# Review of a minibinder against an inositol polyphosphate-related phosphatase domain-containing protein

Target sequence: MRLIGRLAVATAAALTLCATGTTSGTTPAVADAGTRQATSGTFNVLTYNVAGLPEGLSSSHPAKNTPLISPRLGAYDIVNVQEDFNYHAALYAGDDHPYRTPTSGPAVFGDGLNTLSDLPYDGFERVKWKRCNGTDCLTPKGFTFARVRLAEGAYLDLYNLHPNAGTTDADLAARRANITQLSDYMAAHSTGNAVLVMGDTNTRYTRTADNIRDLATRNGLTDAWVDLVRGGSAPPAGSDALVCDPDNVTDTCEVVDKVLYRSGPRLSLTATRYHNAHTAFLDGDGKPLSDHYPHTVDFSWRQ

Starting binder: MTPEEEAKEIIAILRAFGINTLEEFEELRAGLRSKREFVSKAADDDDSDKDKQEILKIIREFYKENEDEDEQ

Co-folded model of the target and the binder:
């Protein structure tokens, strides 16, 4: 499992610092000042519900598919997964992200939320939803928080989430309460910070009973799909669902998996590309590796 | 992990959830699937995965055997 990561990291860090660090009193202050003043960059993100409930309970084939998902996660700088339940070891086995959250507990009894990142983070917390309905009460679902460091002085508050699923009145009420709980937490803990929220919201803009708009409006969030694909206008509440055609998946359909973000006063974020990455997550026969669609967004940032 | 080993772990999970009969197992499966609004049918094809088929068979046989023993 972890055969080489510790050795490679320790060896590379030590050799780099010792061998190439200083070339004899050239202007370290100038290089250091220029780096701090000119800090900008890019990163990409993925959100993916990996459908990892035990075989027979999952809507997918996670025993077979999770080993195929794992090595593909490395294409993304920050990954949020949902339903990382029974097959967590397989999900992490083919992945080499240096910063990865530990599993939330025994396979089916955790929240199923994990973050895998090329960038360091701090302050990782798991928060359980106060409300659930039906089968969603079998696991302690919720959301997670972490503060990611993009560069020195450039911090991003990252949220992963998996609200109550389903469309009965009780399901819809529990999900609205889940979204409100996250909104309250974000308003209290991320005031004045850049924010990225990505995960399986189980919401649609077209469903009048869903309150994803309230999360976005209250917290000043932009939905990358709405901005880049819909020209800045979300589909009207009560309109027909914009369901993906599974035989011709494009960026134009609405899925319940979403990427929302905002800039902060010290960190400007811009989503530059949204993509439904369905075709990157197919098996050798062209079948999807999960019943959810993977979503990727490219960001540029500047301090 | 073999299908037999995986089925044993899954049965332990199901029993921890209080699933004690075949009917309860199938109702749980149906309930979970009814909440998946954007399911790709290709991803949800039980017949396409022989190990999944074997795992389900073992789980179903376990519950049938326990129901018969409990009733006698």
């Amino acid at each position: 499992m972890r055969l080489i990561g510790r050795l490679a990291v320790a060896t590379a860090a030590a050799l780099t610092l010792c061998a190439t660090g200083t070339t004899s009193g050239t202007t370290p202050a100038v290089a250091d000042a220029g780096t701090r003043q000119a800090t900008s960059g890019t990163f990409n993100v993925l959100t993916y519900n990996v459908a990892g409930l035990p075989e027979g309970l999952s809507s997918s084939h996670p025993a077979k598919n999770t080993p195929l998902i794992s090595p593909r996660l490395g294409a993304y700088d920050i990954v949020n997964v949902q339903e990382d339940f029974n097959y967590h070891a397989a999900l992490y086995a083919g992945d080499d992200h240096p910063y990865r959250t530990p599993t939330s507990g025994p396979a089916v009894f955790g929240d199923g939320l994990n973050t895998l990142s090329d960038l360091p983070y701090d302050g990782f917390e798991r928060v359980k939803w106060k409300r659930c309905n039906g089968t969603d009460c079998l696991t302690p679902k919720g959301f997670t928080f972490a503060r990611v460091r993009l560069a020195e002085g450039a911090y991003l508050d990252l949220y992963n989430l998996h609200p109550n699923a389903g469309t009965t009145d009780a399901d819809l009420a529990a999900r609205r309460a889940n979204i409100t709980q996250l909104s309250d937490y974000m308003a209290a803990h991320s005031t004045g910070n850049a924010v990225l929220v990505m995960g399986d919201t189980n919401t649609r803009y077209t469903r009048t009973a869903d309150n994803i708009r309230d999360l976005a409006t209250r917290n000043g969030l932009t939905d990358a799909w709405v901005d880049l694909v819909r020209g800045g206008s979300a589909p009207p509440a009560g309109s027909d669902a914009l369901v993906c055609d599974p035989d011709n998946v494009t960026d134009t359909c609405e899925v319940v998996d979403k990427v929302l973000y905002r800039s902060g006063p010290r960190l400007s974020l811009t989503a530059t590309r949204y993509h439904n990455a369905h075709t990157a997550f197919l098996d050798g026969d062209g079948k999807p590796l999960s019943d959810h669609y993977p979503h990727t967004v490219d960001f540029s940032w500047r301090q | 992990m073999t299908p037999e080993e995986e089925a044993k772990e899954i049965i332990a999970i199901l029993r921890a959830f209080g699933i004690n009969t075949l009917e309860e197992f199938e109702e749980l499966r149906a309930g979970l699937r009814s909440k998946r609004e954007f399911v790709s049918k290709a991803a949800d094809d039980d017949d396409s995965d022989k190990d999944k088929q074997e795992i389900l068979k073992i789980i179903r046989e376990f519950y049938k055997e326990n129901e018969d023993e409990d009733e006698q």

All structures and effects on binding described here are computed predictions, not experimental measurements.

## Round 1: E6K/A16G/L28A/A43M

In the starting binder, E6 hydrogen-bonds to target Y87, L28 rests on target L57, and A43 meets target P288, S290 and D291. A16 has no steady partner.

The variant ranks far lower and yields no reliable pose. Charge reversal, a helix-weakening glycine, lost hydrophobic surface or crowding could each contribute.

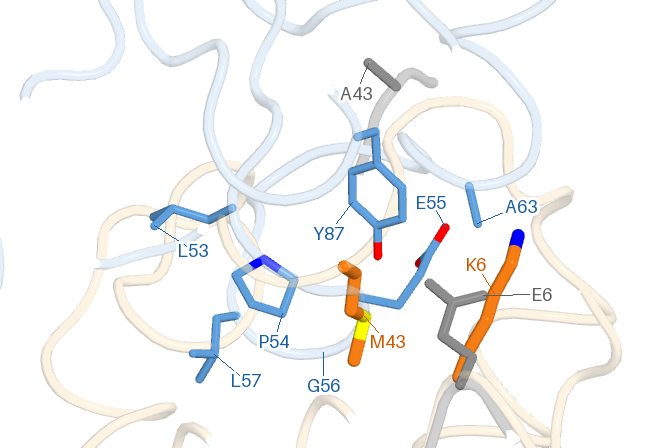
A43M and E6K laid onto the earlier pose near target E55 and Y87, with old side chains gray, new ones orange and target residues blue. These views use one predicted model apiece and draw its polar contacts as dashes; some don't hold up in repeat predictions, and the text doesn't count them.

## Round 2: I10V/R36P/L56I

Binder I10 touches target P54 and E55, and binder L56 touches target G56. In the binder's central loop, R36 forms salt bridges with target E83 and D291 and hydrogen-bonds to H292.

This combination ranks far below the start, with no dependable placement. Proline removes those polar contacts and constrains the loop, making it a plausible but unisolated cause.

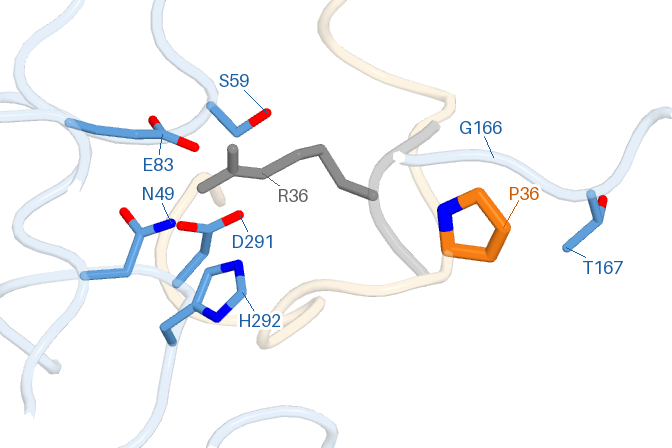
R36P superimposed on the earlier pose, near target E83, D291 and H292.

## Round 3: E9Q/I10T/G31E/V39I

Binder I10 sits against target P54 and E55, G31 grazes target T135, and V39 leans on target D291. E9 makes no lasting contact.

The design ranks higher and becomes the running best. Binder T10 meets target P54 and hydrogen-bonds to the G56 backbone, while binder E31 covers target G134 and T135 and bonds to the latter's backbone. I39 shifts to target H292, and Q9 stays free. Satisfying exposed backbone groups probably helps, even as binder R36 loses target E83.

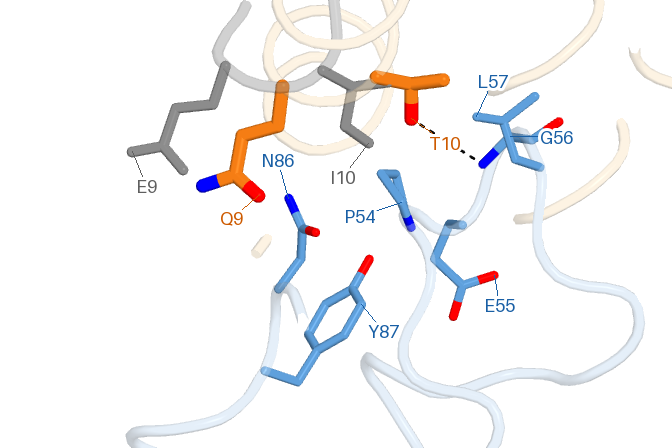
I10T and E9Q beside target P54, G56 and Y87.

## Round 4: K35W/I39H/A43Y

Binder K35 pairs with target D136 and D171, hydrogen-bonds to the N133 backbone and lies along A165 and G166. I39 touches target H292, while A43 only skims the target.

The ranking is about level, so the running best stays. W35 gives up the salt bridges but covers target T135, A165 and G166. Y43 reaches target P288, and H39 loses contact. Added aromatic packing may offset the lost polar bonds.

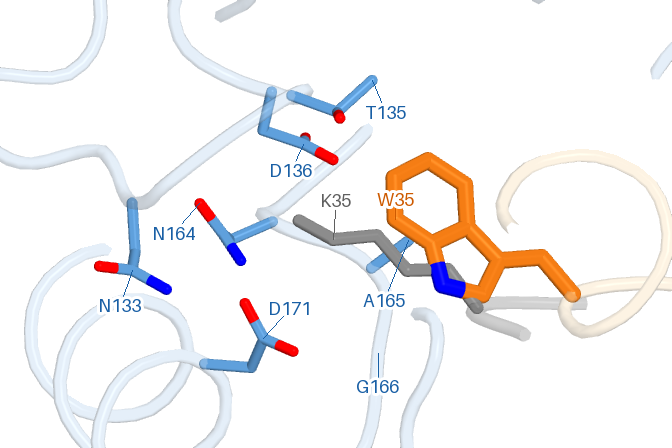
K35W among target T135, D136, A165 and D171.

## Round 5: F25N/K35L/I39F/I55Q

Binder F25 brushes target G56 and L57, K35 bridges target D136 and D171, I39 meets target H292, and binder I55 rests on target E55.

The result ranks far lower, without a credible pose. Losing lysine's charge alone seems insufficient, given the tryptophan variant. Making binder positions 25 and 55 polar may also weaken the fold.

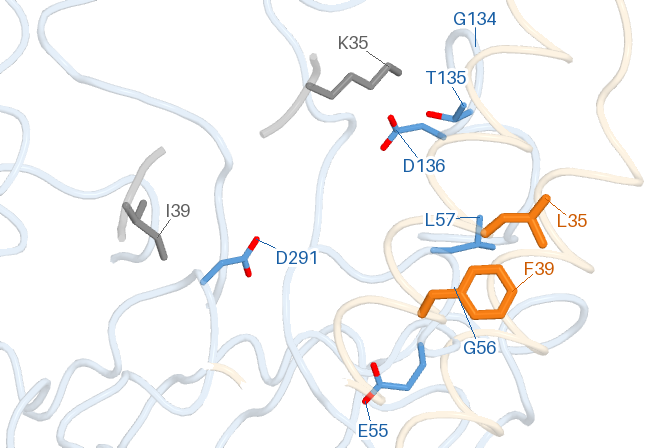
K35L and I39F laid onto the earlier pose, near target T135, D136 and D291.

## Round 6: L14I/F25K/R29F

Binder L14 contacts target L57, F25 lightly touches target G56 and L57, and R29 hydrogen-bonds to the target G56 backbone.

Together these replacements rank lower. I14 keeps target L57 and F29 lies over G56 and L57, but K25 finds no partner. Binder T10 and A16 slip off target P54 and V108. The new packing apparently fails to repay a lost hydrogen bond and a shifted first helix.

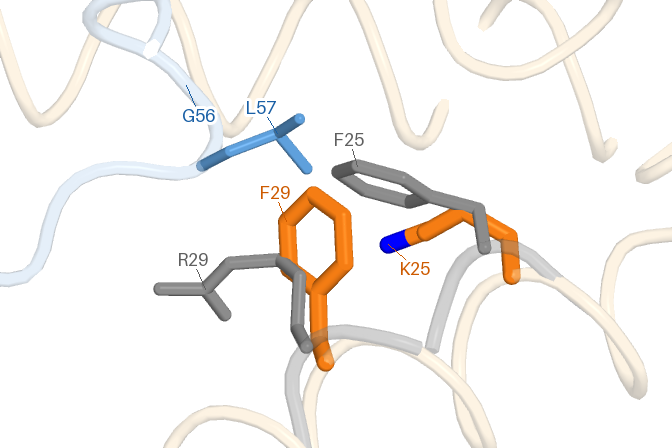
R29F and F25K next to target G56 and L57.

## Round 7: I13V/R33F/D46V

Binder I13 spans target P54 and V108. R33 has no steady partner, and D46 just reaches target H61.

This set ranks higher and is carried forward. V13 retains only target P54, but F33 settles against target S58 and S59, and V46 against S59. Trading two largely idle charges for packing along this loop is a likely benefit, though no replacement is tested alone.

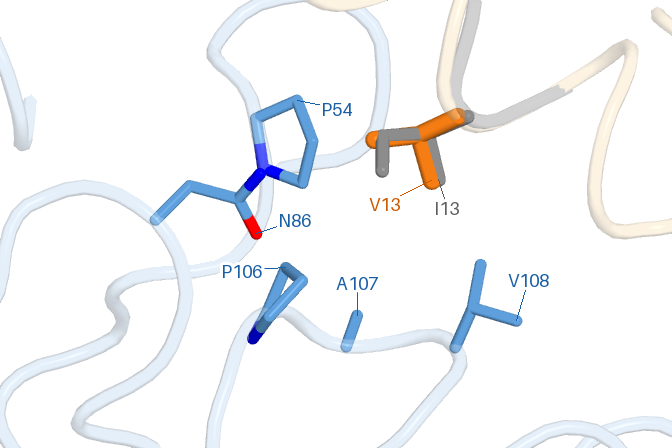
I13V near target P54 and V108.

## Round 8: V13L/F17Y/F33Q/K52E

Binder V13 touches target P54, F17 sits on target V108, L138 and T139, and F33 on target S58 and S59. K52 forms a salt bridge with target E55 and hydrogen-bonds to the backbones of E55, S58 and S60.

The variant ranks far below the running best, and its placement is uncertain. Glutamate at 52 would face a like charge and cannot donate those hydrogen bonds, which may explain much of the drop.

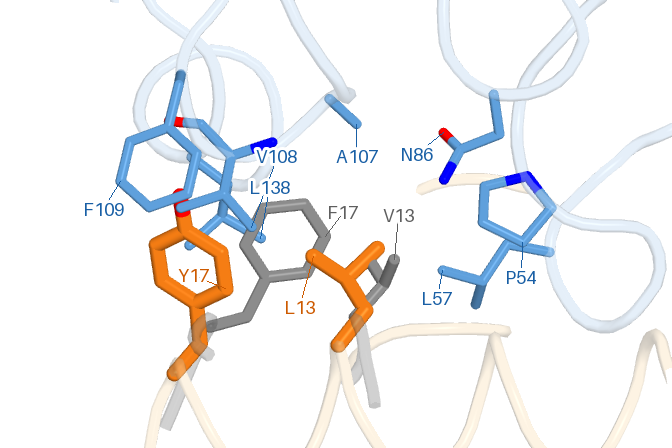
F17Y and V13L superimposed on the earlier pose, near target P54, V108 and L138.

## Round 9: F17S/A43S/V46F/D49M

Binder F17 covers target V108, L138 and T139. A43 grazes target S59, V46 presses against it, and D49 meets target H61.

A lower rank follows. S17 hardly reaches its hydrophobic patch, and the other new side chains make no lasting contact. The design probably suffers from uncovering both areas.

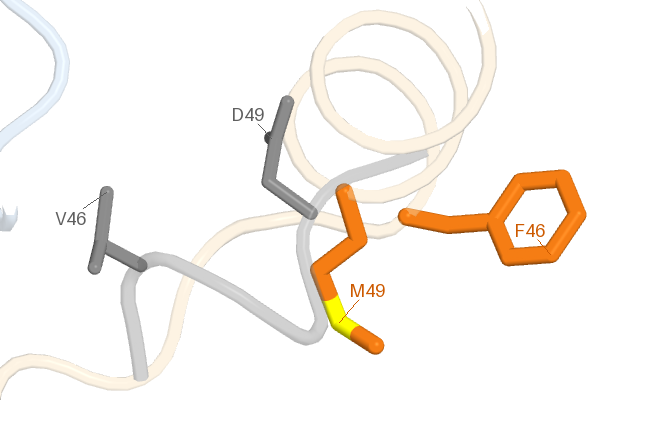
V46F and D49M, with the old binder laid onto the new pose and no target residue close enough to draw.

## Round 10: L14I/E31R/L32D/R36L

Binder L14 and L32 share target L57, with L32 also touching target T135. E31 bonds to the T135 backbone, and R36 now only skims target S59 and D291.

The design ranks far lower. I14 retains target L57, and R31 gains a salt bridge with target D136 and a hydrogen bond to T135. However, D32 and L36 lose contact, and binder F33 leaves the target's serines. Putting a charge where leucine bridged two target segments is a likely cost.

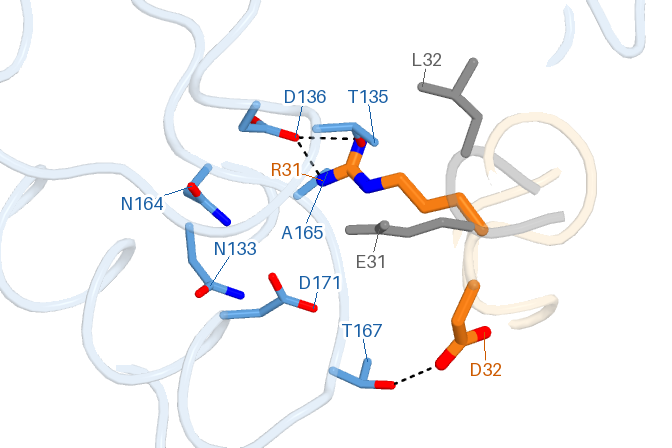
E31R and L32D near target T135, D136 and D171.

## Round 11: F17L/K35E/I39V/L56A

Binder F17 covers the target's V108 patch, and K35 pairs with target D136 and D171. I39 lies along target D291 to Y293, and binder L56 brushes target G56.

These replacements rank lower. L17 keeps target V108 and L138, but E35 faces the like charge of target D136. V39 only grazes target P246, and A56 touches nothing steadily. Repulsion and a loosened loop plausibly account for the decline.

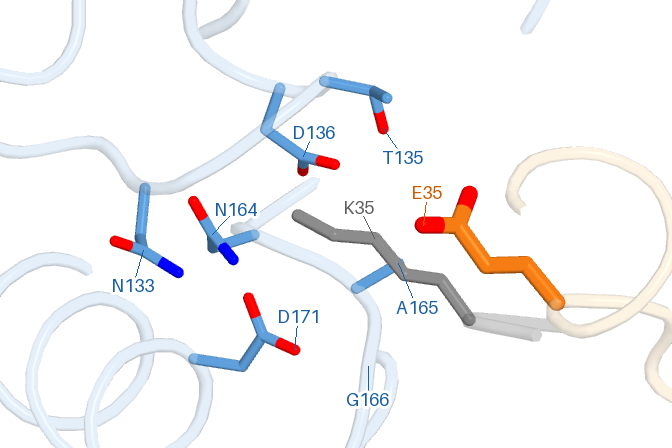
K35E facing target D136, A165 and D171.

## Round 12: R29I/F33T/A43L/I55R

Binder R29 hydrogen-bonds to the target G56 backbone, F33 covers target S58 and S59, A43 skims S59, and binder I55 rests on target E55.

The variant ranks far lower and has no trustworthy pose. Every replacement borders the same target loop, so their effects may accumulate, but the cause remains unresolved.

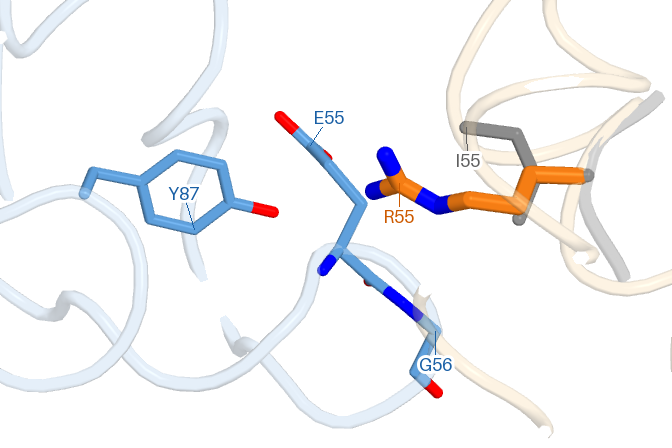
I55R laid onto the earlier pose, near target E55, G56 and Y87.

## Round 13: F33E/K35R/A43G/K52L

Binder F33 and, faintly, A43 touch target S59. K35 bridges target D136 and D171, while K52 holds target E55 and nearby backbone groups.

The combination ranks lower. R35 preserves both salt bridges and hydrogen-bonds to target T135 and A165. E33 and G43 make no steady contact, and L52 merely rests on target H61. Losing the hydrogen bonds from position 52 seems a likelier cause than the arginine.

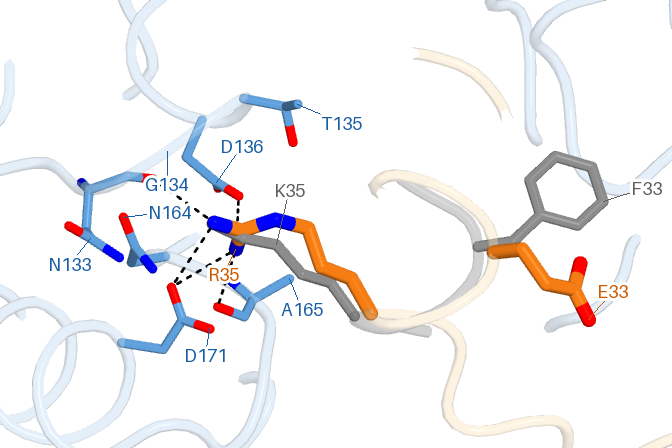
K35R and F33E, with target T135, D136, A165 and D171.

## Round 14: F17M/E37G/F38P/D45E

Binder F17 contacts target V108, L138 and T139, and E37 forms salt bridges with target R204 and R207. F38 and D45 lack steady partners.

This variant ranks higher and becomes the running best. M17 keeps target V108 and L138, and the G37 backbone hydrogen-bonds to target D291. P38 nestles against target V256, H292 and Y293, while E45 pairs with target K287. Glycine and proline probably reshape the loop for a closer fit, outweighing the lost salt bridges and binder F33's lost contacts.

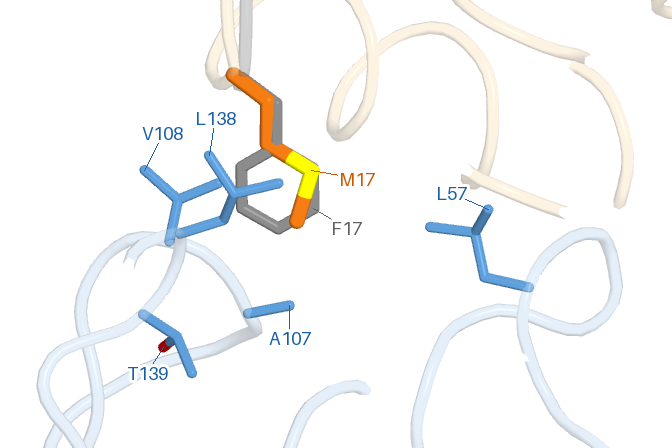
F17M beside target V108, L138 and T139.

## The resulting design

The best design combines rounds 3, 7 and 14. It ranks far higher than the start, with a confidently predicted interface.

Final binder: MTPEEEAKQTIAVLRAMGINTLEEFEELRAELFSKRGPISKAADEVDSDKDKQEILKIIREFYKENEDEDEQ

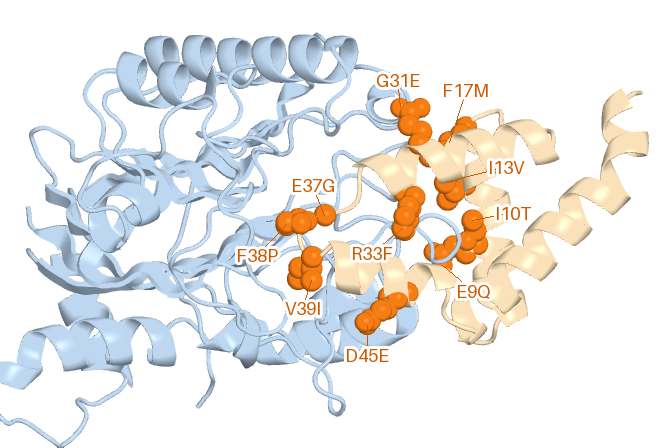
The whole final complex, with the target pale blue, the binder pale orange and side chains that differ from the start as orange spheres.

## What this target wants

Because replacements came in groups, individual preferences are inferences. Around the target's P54 to H61 loop, the predictions favor hydrogen-bond donors from binder T10 and K52, with hydrophobic packing from V13, L14, L28, L32, V46 and I55. Target V108 and L138 suit a sizeable nonpolar residue at binder position 17. Polar binder residues E6 and Q9 engage target Y87.

Binder E31 hydrogen-bonds to target T135, and K35 complements target D136 and D171, although a variant with tryptophan at 35 holds its rank. Near target D291 to Y293, the predictions favor the binder's G37, P38 and I39 loop, followed by K41 and E45 opposite target D247 and K287.

They disfavor designs with acidic residues at binder positions 32, 35 or 52, serine at 17, proline at 36, or leucine in place of K52. A new salt bridge does not by itself ensure stronger predicted binding when surrounding packing is lost.